Sequential redesign of a nanobody against a bacterial STAS/SEC14 domain-containing protein

The target was a STAS/SEC14 domain-containing protein from bacteria; the chain used may be one domain of a longer protein. The binder was a nanobody, a single antibody domain of 113 residues that contacts its target mainly through three variable loops, CDR1, CDR2 and CDR3. Both chains are numbered sequentially from their first residue, so binder positions do not follow an antibody numbering scheme. Structures and outcomes alike were computed, not measured: wherever this text speaks of an effect on binding, it reports a prediction.

Target sequence: MAIAFNYIVENDLFRVKASGKDENLEEVNAYGMVIIKAALDHGSVRVLCDESCLEYSLGTIDTFESARFISQHAPKIAKIAILCRAEDFDTAIFWETVAVNRGLQVRVFNRADKAEEWLNIS

Starting nanobody sequence: DVQLQASGGGSVQAGGSLRLSCVASQNISRFVFMGWYRQVPGSQRERVALIYGDRTNYAGSVEGRFTISRDNAKNSIYLQMNNLKPEDSAVYYCRAAGFDSYWGQGTQVTVSS

Modelled complex:
């Protein structure tokens, strides 16, 4: 129960709001799989993950493994924006780089307006 | 082992410009990101600018005034600092990060009013 989240589907846009603390790789991967399955089930091609209330606490190795695992299962045609806390942005860039190198269309942001702009949300 | 040598600091009056340089001892394409951080005595080191892939990110306090750039052939990154303010005074550190993180020794920037 370190990660609490909910999601809303708006046409082809899948919105997630998450909070708490990501300190356990197994729980992070489980959270990611729920989101991936729900997005696939709804045919969403744009995903906005608002994690600005989620504290990132994974170490570097677990961060890499999380990115590898999620990239293995997430749909490659979806655009995924992740909004994080400003203090977590360095970790988020590392995650993004690993995921992009594995074929995901993902970007991390520490500003909501930039994340929405990238996803073309007016 | 990676060494980073930062340079280009100095004293300047408010409204002035400086350009910081950071030279790495290895090919910088091997790093996930590189960037500039700054620290005022008694405070934590804060992120100023990052460069990663074909993208950049800036702290809000410097956006529009500072520009980070990279030259892979010279194993270097730069920070062009324009319209400098007294609150930009700090020690500036460059960083190169992948699985491991490496830091330069820092270069002092002092902006007088």
């Amino acid at each position: 129960m370190a990660i609490a989240f909910n999601y809303i589907v708006e046409n082809d846009l899948f919105r997630v709001k998450a909070s708490g603390k990501d300190e356990n790789l197994e729980e992070v991967n489980a959270y990611g799989m729920v989101i991936i399955k729900a997005a696939l089930d709804h045919g969403s091609v744009r995903v906005l993950c608002d994690e600005s209330c989620l504290e990132y606490s994974l170490g570097t190795i677990d961060t890499f493994e999380s990115a590898r695992f999620i990239s293995q299962h997430a749909p490659k045609i979806a655009k995924i924006a992740i909004l994080c806390r400003a203090e977590d942005f360095d970790t988020a860039i590392f995650w993004e780089t690993v995921a992009v190198n594995r074929g995901l269309q993902v970007r991390v942001f520490n500003r909501a307006d930039k994340a929405e702009e990238w996803l073309n949300i007016s | 082992d990676v060494q980073l040598q930062a340079s280009g600091g100095g004293s300047v009056q408010a409204g002035g410009s400086l350009r910081l340089s950071c030279v790495a001892s290895q090919n910088i394409s091997r790093f996930v990101f590189m960037g500039w951080y700054r620290q005022v005595p008694g405070s934590q080191r804060e992120r100023v600018a990052l460069i990663y892939g074909d993208r950049t990110n800036y702290a809000g306090s410097v956006e529009g005034r500072f520009t980070i750039s990279r030259d892979n052939a010279k194993n270097s990154i730069y920070l062009q600092m324009n319209n400098l303010k007294p609150e930009d005074s700090a020690v500036y550190y460059c960083r190169a990060a992948g699985f491991d993180s490496y830091w330069g020794q820092g270069t002092q920037v002092t902006v007088s009013s």

The site on the target was built mostly from helical residues. Phe64, Phe89, Ile93 and Phe94 gave it a greasy surface, Asp90 and Glu96 added negative charge, and the neighboring strand carried Arg107 and Val108. In the starting model, binder CDR1 residues Val32 and Phe33 lay against this surface. Framework residues Tyr37 and Arg47 both engaged target Asp90, and Arg47 also hydrogen-bonded to the backbone of Ala86. Leu50, Tyr52, Arg55 and Asn57 contributed from CDR2, and Arg95 and Phe99 from CDR3. Each round altered the working design, the best version so far, and a change was carried forward only if it improved on that version.

The first round tested p.Asn57Ser in CDR2. Asn57 had packed against target Phe89. The mutation was predicted to be harmful, and the working design stayed as it was. The model gave no reliable placement for the variant, so new contacts could not be read. Serine is smaller than asparagine and may have covered Phe89 less well.

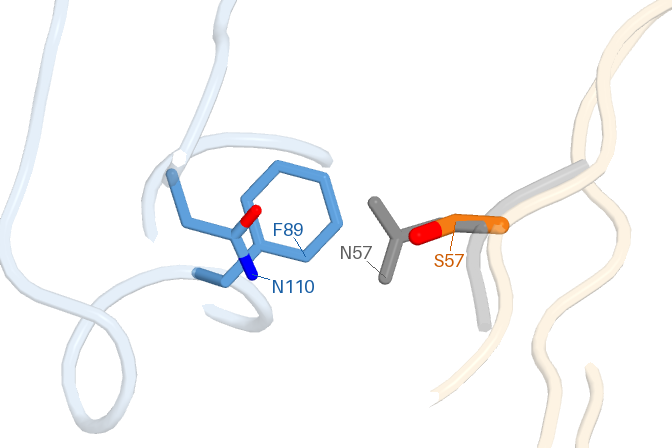
Close-up of p.Asn57Ser with target Phe89 and Asn110; the old side chain is gray, the new one orange and the target's residues blue. Dashes in these pictures mark polar contacts in a single prediction; a bond that most other predictions lack is treated as absent in the text.

The second round introduced p.Arg55Tyr, also in CDR2. Arg55 had formed a salt bridge with target Glu96 and packed along Arg107, despite the like charge there. By the score the variant was inferior, and it was not kept. Its pose was too uncertain to interpret, but tyrosine has no positive charge with which to pair with Glu96, a likely reason for the loss.

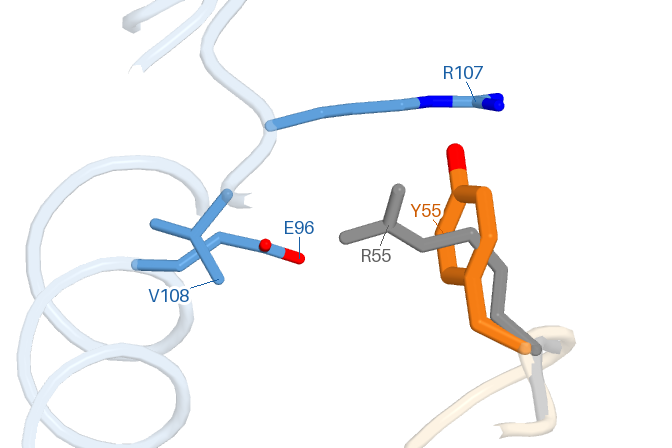
Close-up of p.Arg55Tyr, laid onto the earlier design's pose, with target Glu96, Arg107 and Val108.

Round three combined p.Asn57Glu, p.Arg95Trp and p.Phe99Trp. Asn57 had packed on target Phe89, Arg95 had made a salt bridge with Asp90, and Phe99 had rested on Thr60, Phe64 and Phe94. Together the three were predicted to diminish binding, and the working design was retained. No dependable arrangement emerged for them. Loss of the Arg95 charge is one plausible cause, but the mutations were not separated.

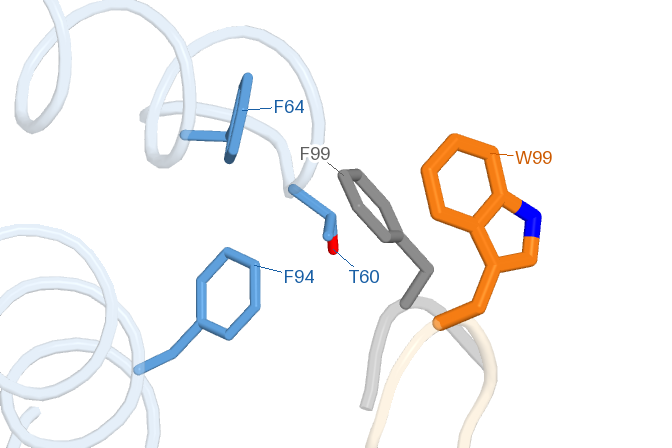
Close-up of p.Phe99Trp, laid onto the earlier design's pose, with target Thr60, Phe64 and Phe94.

In the fourth round, p.Tyr52Asn replaced a CDR2 aromatic ring that had packed on target Ile93. This mutation was predicted to be harmful and was set aside. The computed pose could not be trusted in detail. Asparagine is smaller and more polar than tyrosine, so it probably suited the greasy surface around Ile93 less well.

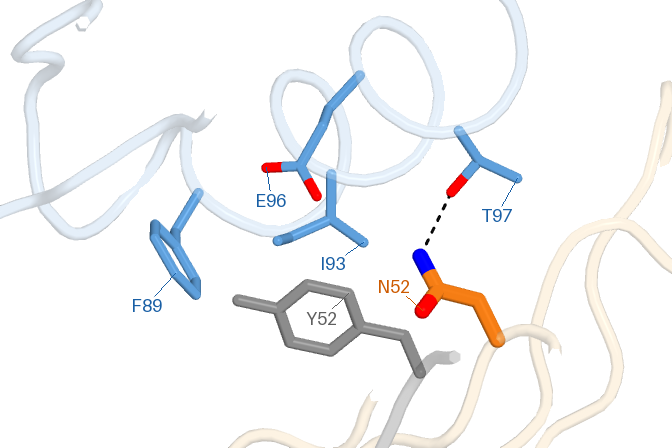
Close-up of p.Tyr52Asn with target Phe89, Ile93, Glu96 and Thr97.

Round five made the small change p.Ala97Ser in CDR3, at a position with no steady contact to the target. The variant scored about level with its parent: predicted harmless, but no reason to replace the working design. Ser97 made no steady contact either, which is consistent with the flat result.

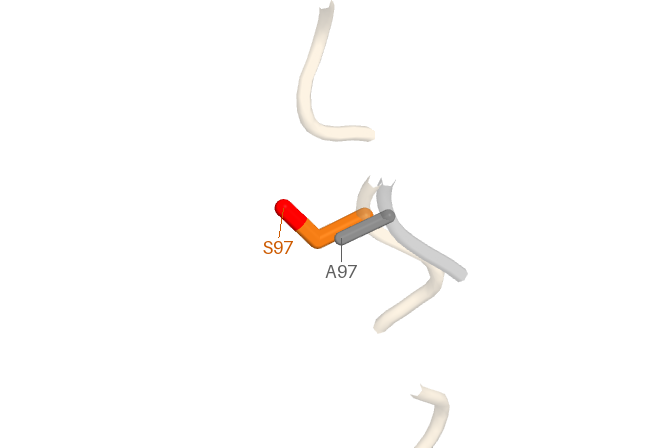
Close-up of p.Ala97Ser, where no target residue is close enough to be drawn.

The sixth round brought together p.Val32Met in CDR1 with p.Ala97Lys and p.Phe99Leu in CDR3. Val32 had packed on target Phe94 and Thr97, Ala97 had touched nothing steadily, and Phe99 had covered Thr60, Phe64 and Phe94. The combination was far superior by the score and became the working design. Met32 now packed on Phe94, Thr97 and Val98, and its backbone hydrogen-bonded to Thr97. Lys97 hydrogen-bonded to Thr60 and packed on Phe94, while Leu99 only grazed Thr60 and Phe94. Elsewhere, binder Phe33 gained contact with Phe94, and framework Glu63 lost its salt bridge with Arg111. The added contacts of Met32 and Lys97 may explain the predicted gain, but this round could not apportion credit.

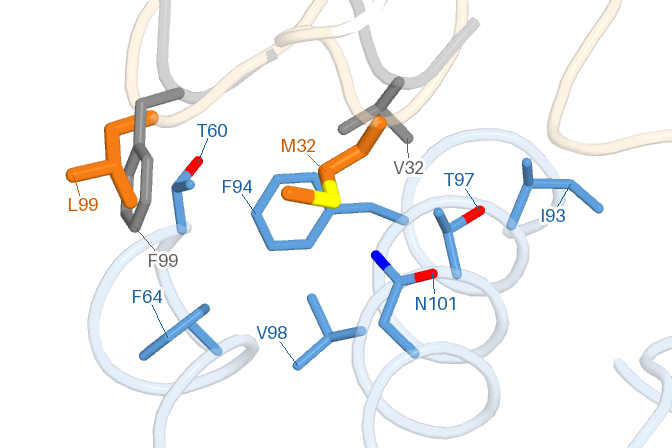
Close-up of p.Val32Met and p.Phe99Leu with target Thr60, Phe64, Ile93, Phe94, Thr97, Val98 and Asn101.

Round seven tested p.Arg30Ser in CDR1. Arg30 had no steady contact with the target. The mutation was predicted to be harmless, with no meaningful change in score, and the working design kept its arginine. Ser30 was equally free of steady contacts, so little effect would be expected.

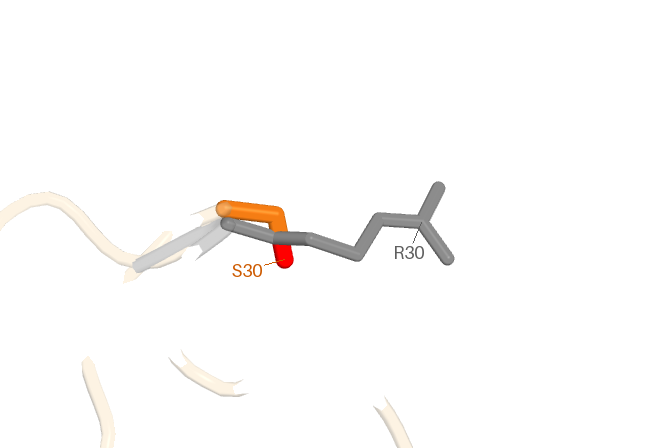
Close-up of p.Arg30Ser, where no target residue is close enough to be drawn.

The eighth round returned to p.Arg55Tyr, now in the improved background. Arg55 still paired with target Glu96 and packed on Arg107. The variant was far inferior by the score and was rejected. Once more its pose was unreliable. The missing charge partner for Glu96 remains the simplest inference.

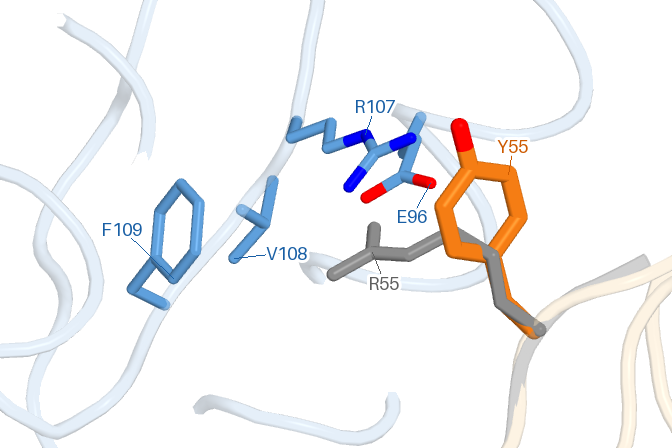
Close-up of p.Arg55Tyr, laid onto the earlier design's pose, with target Glu96, Arg107, Val108 and Phe109.

In round nine, p.Gly98Lys put a long, charged side chain into CDR3. Gly98 had made only slight contact with target Thr60 and Phe94. The change was predicted to diminish binding and was not adopted. Lys98 made just a marginal contact with Phe94. The contacts do not fully explain the drop, though the added bulk and charge appear to have earned nothing in return.

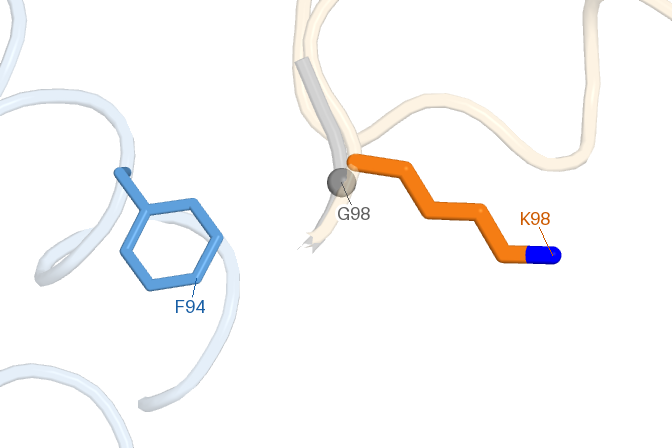
Close-up of p.Gly98Lys with target Phe94.

Round ten joined p.Tyr52Arg, p.Arg55Tyr and p.Leu99Tyr. Tyr52 had packed on target Ile93, Arg55 had paired with Glu96 and packed on Arg107, and Leu99 had lightly touched Thr60 and Phe94. The trio was predicted to be strongly harmful, leaving the working design unchanged. None of the new side chains could be placed with confidence. Removing the charge at position 55 probably contributed, as that mutation had also scored poorly alone; the shares of the other two are unknown.

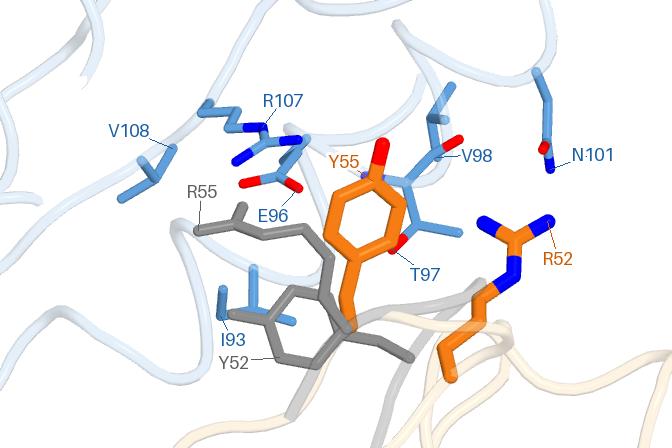
Close-up of p.Tyr52Arg and p.Arg55Tyr, laid onto the earlier design's pose, with target Ile93, Glu96, Thr97, Val98, Asn101, Arg107 and Val108.

The eleventh round examined p.Lys97Phe in CDR3. Lys97 had hydrogen-bonded to target Thr60 and packed on Phe94. A large loss followed in the score, and lysine was retained. The variant had no trustworthy pose. Phenylalanine's side chain cannot form an ordinary hydrogen bond, so the link to Thr60 may have been missed, even with aromatic surface nearby.

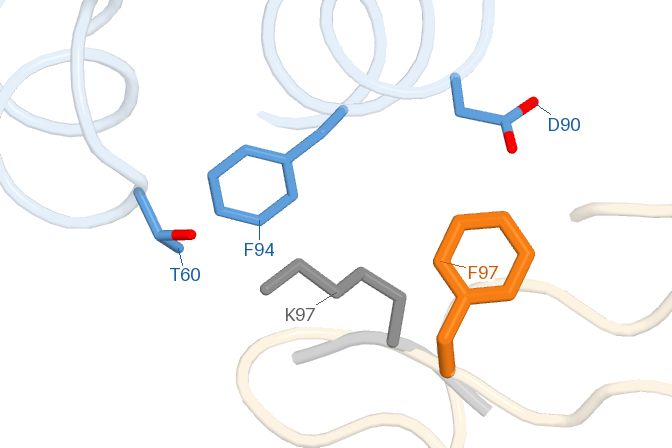
Close-up of p.Lys97Phe with target Thr60, Asp90 and Phe94.

Round twelve replaced the CDR2 tyrosine by p.Tyr52Leu. Tyr52 had packed on target Ile93. The mutation was predicted to diminish binding greatly, so tyrosine stayed. No clear set of new contacts was available. Leucine is greasy but lacks an aromatic ring, which suggests that hydrophobic character alone was not enough at this position.

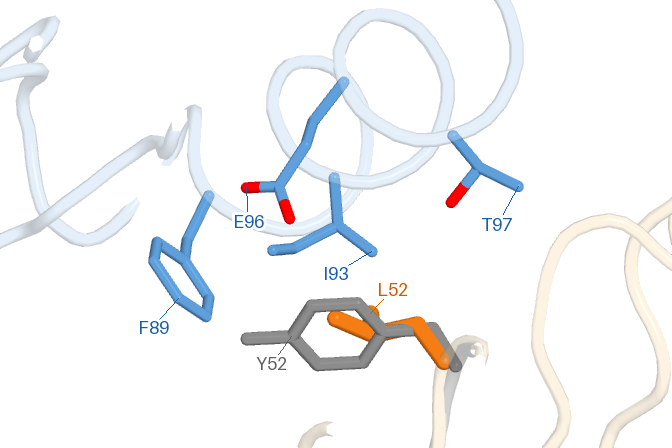
Close-up of p.Tyr52Leu, laid onto the earlier design's pose, with target Phe89, Ile93, Glu96 and Thr97.

In round thirteen, p.Ser101Asp added a negative charge near the end of CDR3. Ser101 had no steady contact with the target. The variant was predicted to be helpful and became the working design. Asp101 itself still made no steady contact, but nearby Leu99 now packed on target Phe64. An indirect effect on the loop is possible; the contacts do not establish one.

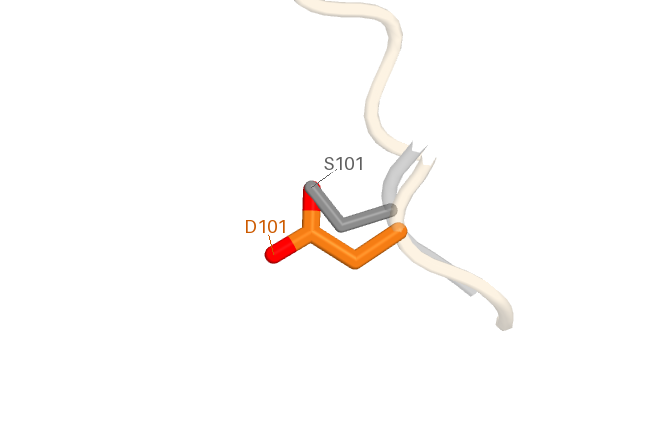
Close-up of p.Ser101Asp, where no target residue is close enough to be drawn.

The fourteenth round tried p.Tyr52Trp. In the current model Tyr52 packed on target Ile93 and Glu96. The mutation was predicted to boost binding, and tryptophan was carried forward. Trp52 kept both contacts, added packing on Phe89 and hydrogen-bonded to Glu96. Binder Arg55 also gained a hydrogen bond to the backbone of Val108. The larger aromatic side chain probably covered more of the greasy surface.

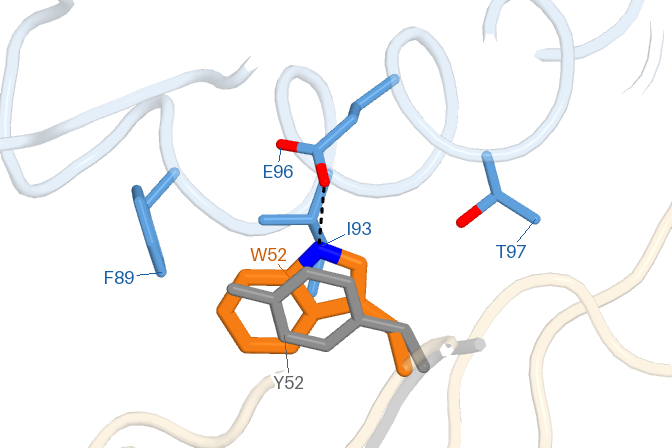
Close-up of p.Tyr52Trp with target Phe89, Ile93, Glu96 and Thr97.

Round fifteen changed CDR3 by p.Arg95His. Arg95 had held a salt bridge with target Asp90. The variant was inferior by the score, and arginine stayed. His95 made no steady contact, and Leu99 lost its packing on Phe64. Histidine is shorter than arginine and mostly uncharged near neutral pH, so a weaker answer to Asp90 is the likely cause.

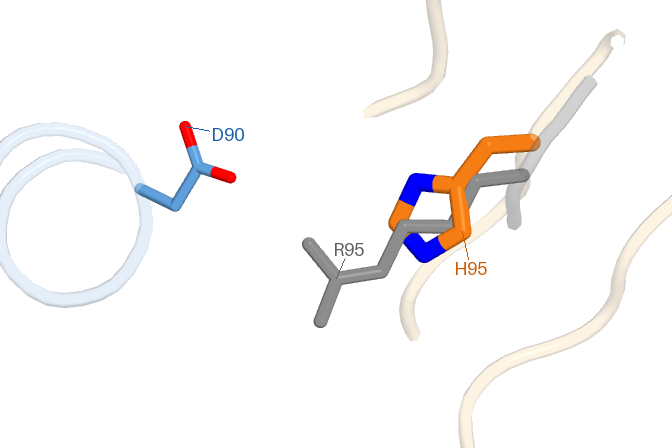
Close-up of p.Arg95His with target Asp90.

The sixteenth round grouped p.Met32Gln, p.Phe33Arg and p.Arg95Leu. Met32 had packed on target Phe94, Thr97 and Val98, with a backbone hydrogen bond to Thr97; Phe33 had packed on Asp90, Ile93 and Phe94; Arg95 had paired with Asp90. As a set they were predicted to be severely harmful and were discarded. The model could not settle on a pose. Swapping greasy CDR1 side chains for polar ones may have hurt, but the three effects cannot be separated.

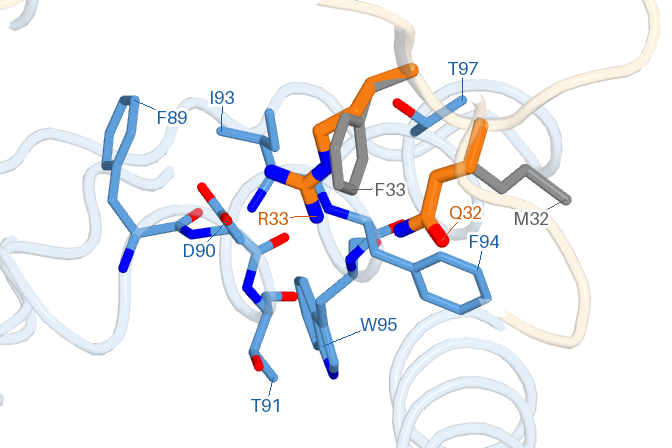
Close-up of p.Met32Gln and p.Phe33Arg, laid onto the earlier design's pose, with target Phe89, Asp90, Thr91, Ile93, Phe94, Trp95 and Thr97.

Round seventeen tested p.Gly98Ala. Gly98 had only light contact with target Thr60 and Phe94. The score barely distinguished the variant from its parent; it was predicted harmless but not adopted. Ala98 made the same light contacts, as might be expected from so small an addition.

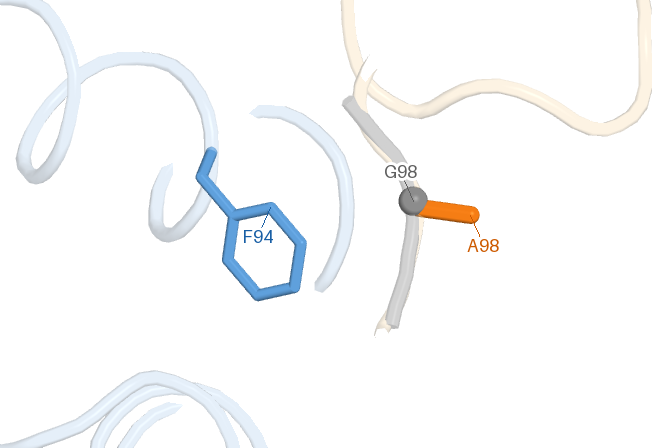
Close-up of p.Gly98Ala with target Phe94.

Round eighteen combined p.Met32Leu, p.Trp52His and p.Asn57Leu. Met32 had packed on target Phe94, Thr97 and Val98 and hydrogen-bonded to Thr97 through its backbone. Trp52 had packed on Phe89, Ile93 and Glu96, with a hydrogen bond to Glu96, and Asn57 had packed on Phe89. The combination was far inferior by the score, and the working design was unchanged. No firm new contacts could be assigned. Histidine's smaller ring may have covered less surface than tryptophan, but blame cannot be divided.

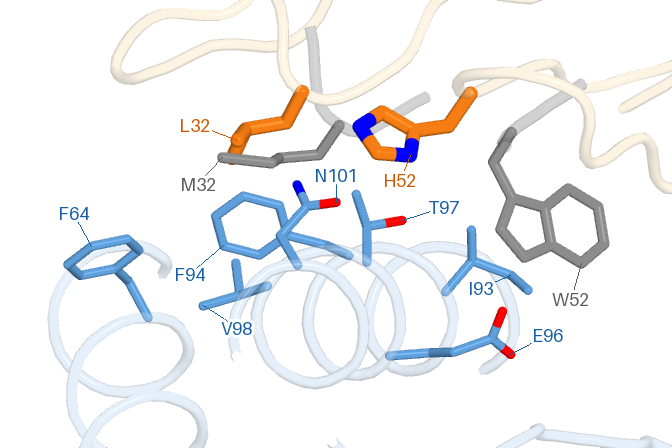
Close-up of p.Met32Leu and p.Trp52His with target Phe64, Ile93, Phe94, Glu96, Thr97, Val98 and Asn101.

The nineteenth round tested p.Leu99Tyr by itself. Leu99 had packed on target Phe64. The mutation was predicted to be harmful, and leucine was kept. Tyr99 still packed on Phe64, but binder Phe33 lost its contact with Phe94. The bulkier side chain may have disturbed its surroundings, at a cost that its own contact did not repay.

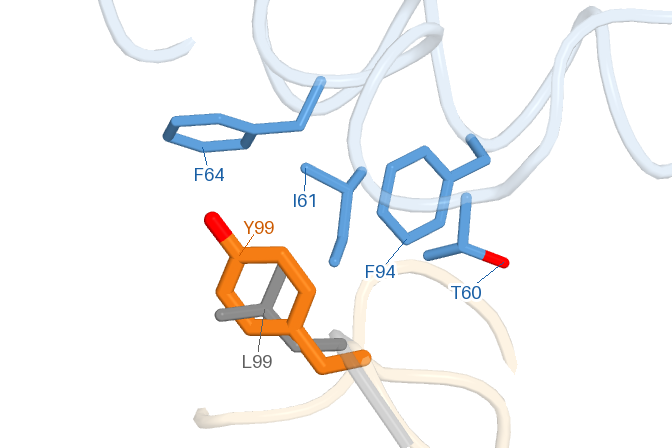
Close-up of p.Leu99Tyr with target Thr60, Ile61, Phe64 and Phe94.

The best design overall was therefore the one reached in round fourteen, carrying p.Val32Met, p.Tyr52Trp, p.Ala97Lys, p.Phe99Leu and p.Ser101Asp. It was predicted to be far superior to the starting nanobody, with a confidently modelled interface.

Final nanobody sequence: DVQLQASGGGSVQAGGSLRLSCVASQNISRFMFMGWYRQVPGSQRERVALIWGDRTNYAGSVEGRFTISRDNAKNSIYLQMNNLKPEDSAVYYCRAKGLDDYWGQGTQVTVSS

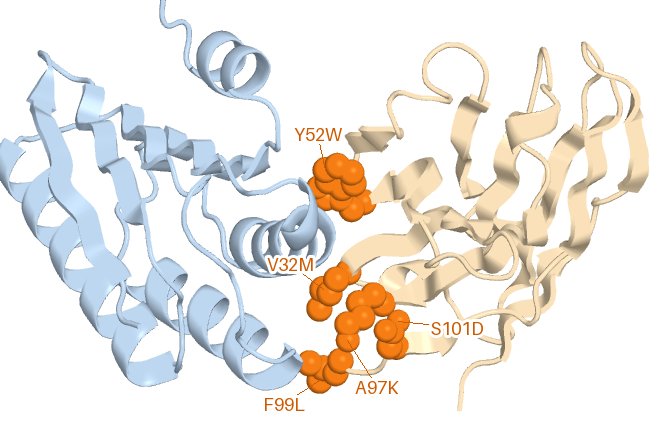
The whole final complex, with the target in pale blue, the binder in pale orange and the side chains that differ from the start as orange spheres.

For this target, the predictions favor a binder that joins aromatic and greasy packing to well-placed positive charge. At position 52 they favor a broad aromatic side chain: tryptophan surpassed tyrosine, while asparagine and leucine each fell short alone. Arg55 should be kept to face target Glu96, since tyrosine failed there in both single tests. Arg95 likewise suits Asp90; histidine was worse alone, and tryptophan and leucine appeared only in losing combinations. Asn57 is best left in place against Phe89, although only serine was tested there by itself.

In CDR1, Met32 and Phe33 supply greasy contact around Phe94, but their replacements were tried only in groups, so that preference is less certain. In CDR3, lysine at 97 is favored over phenylalanine, and leucine at 99 over tyrosine; the original Phe99 was never compared with leucine in isolation. Position 98 should stay small, since alanine was tolerated and lysine was not. Asp101 is favored without a clear contact to explain it. Tyr37, Arg47 and Leu50 also contribute to the modelled interface, but were never varied. The main things to avoid are losing the positive charges opposite Asp90 and Glu96, shrinking the aromatic side chain at 52, and adding bulk at 98 or 99 that brings no new contact.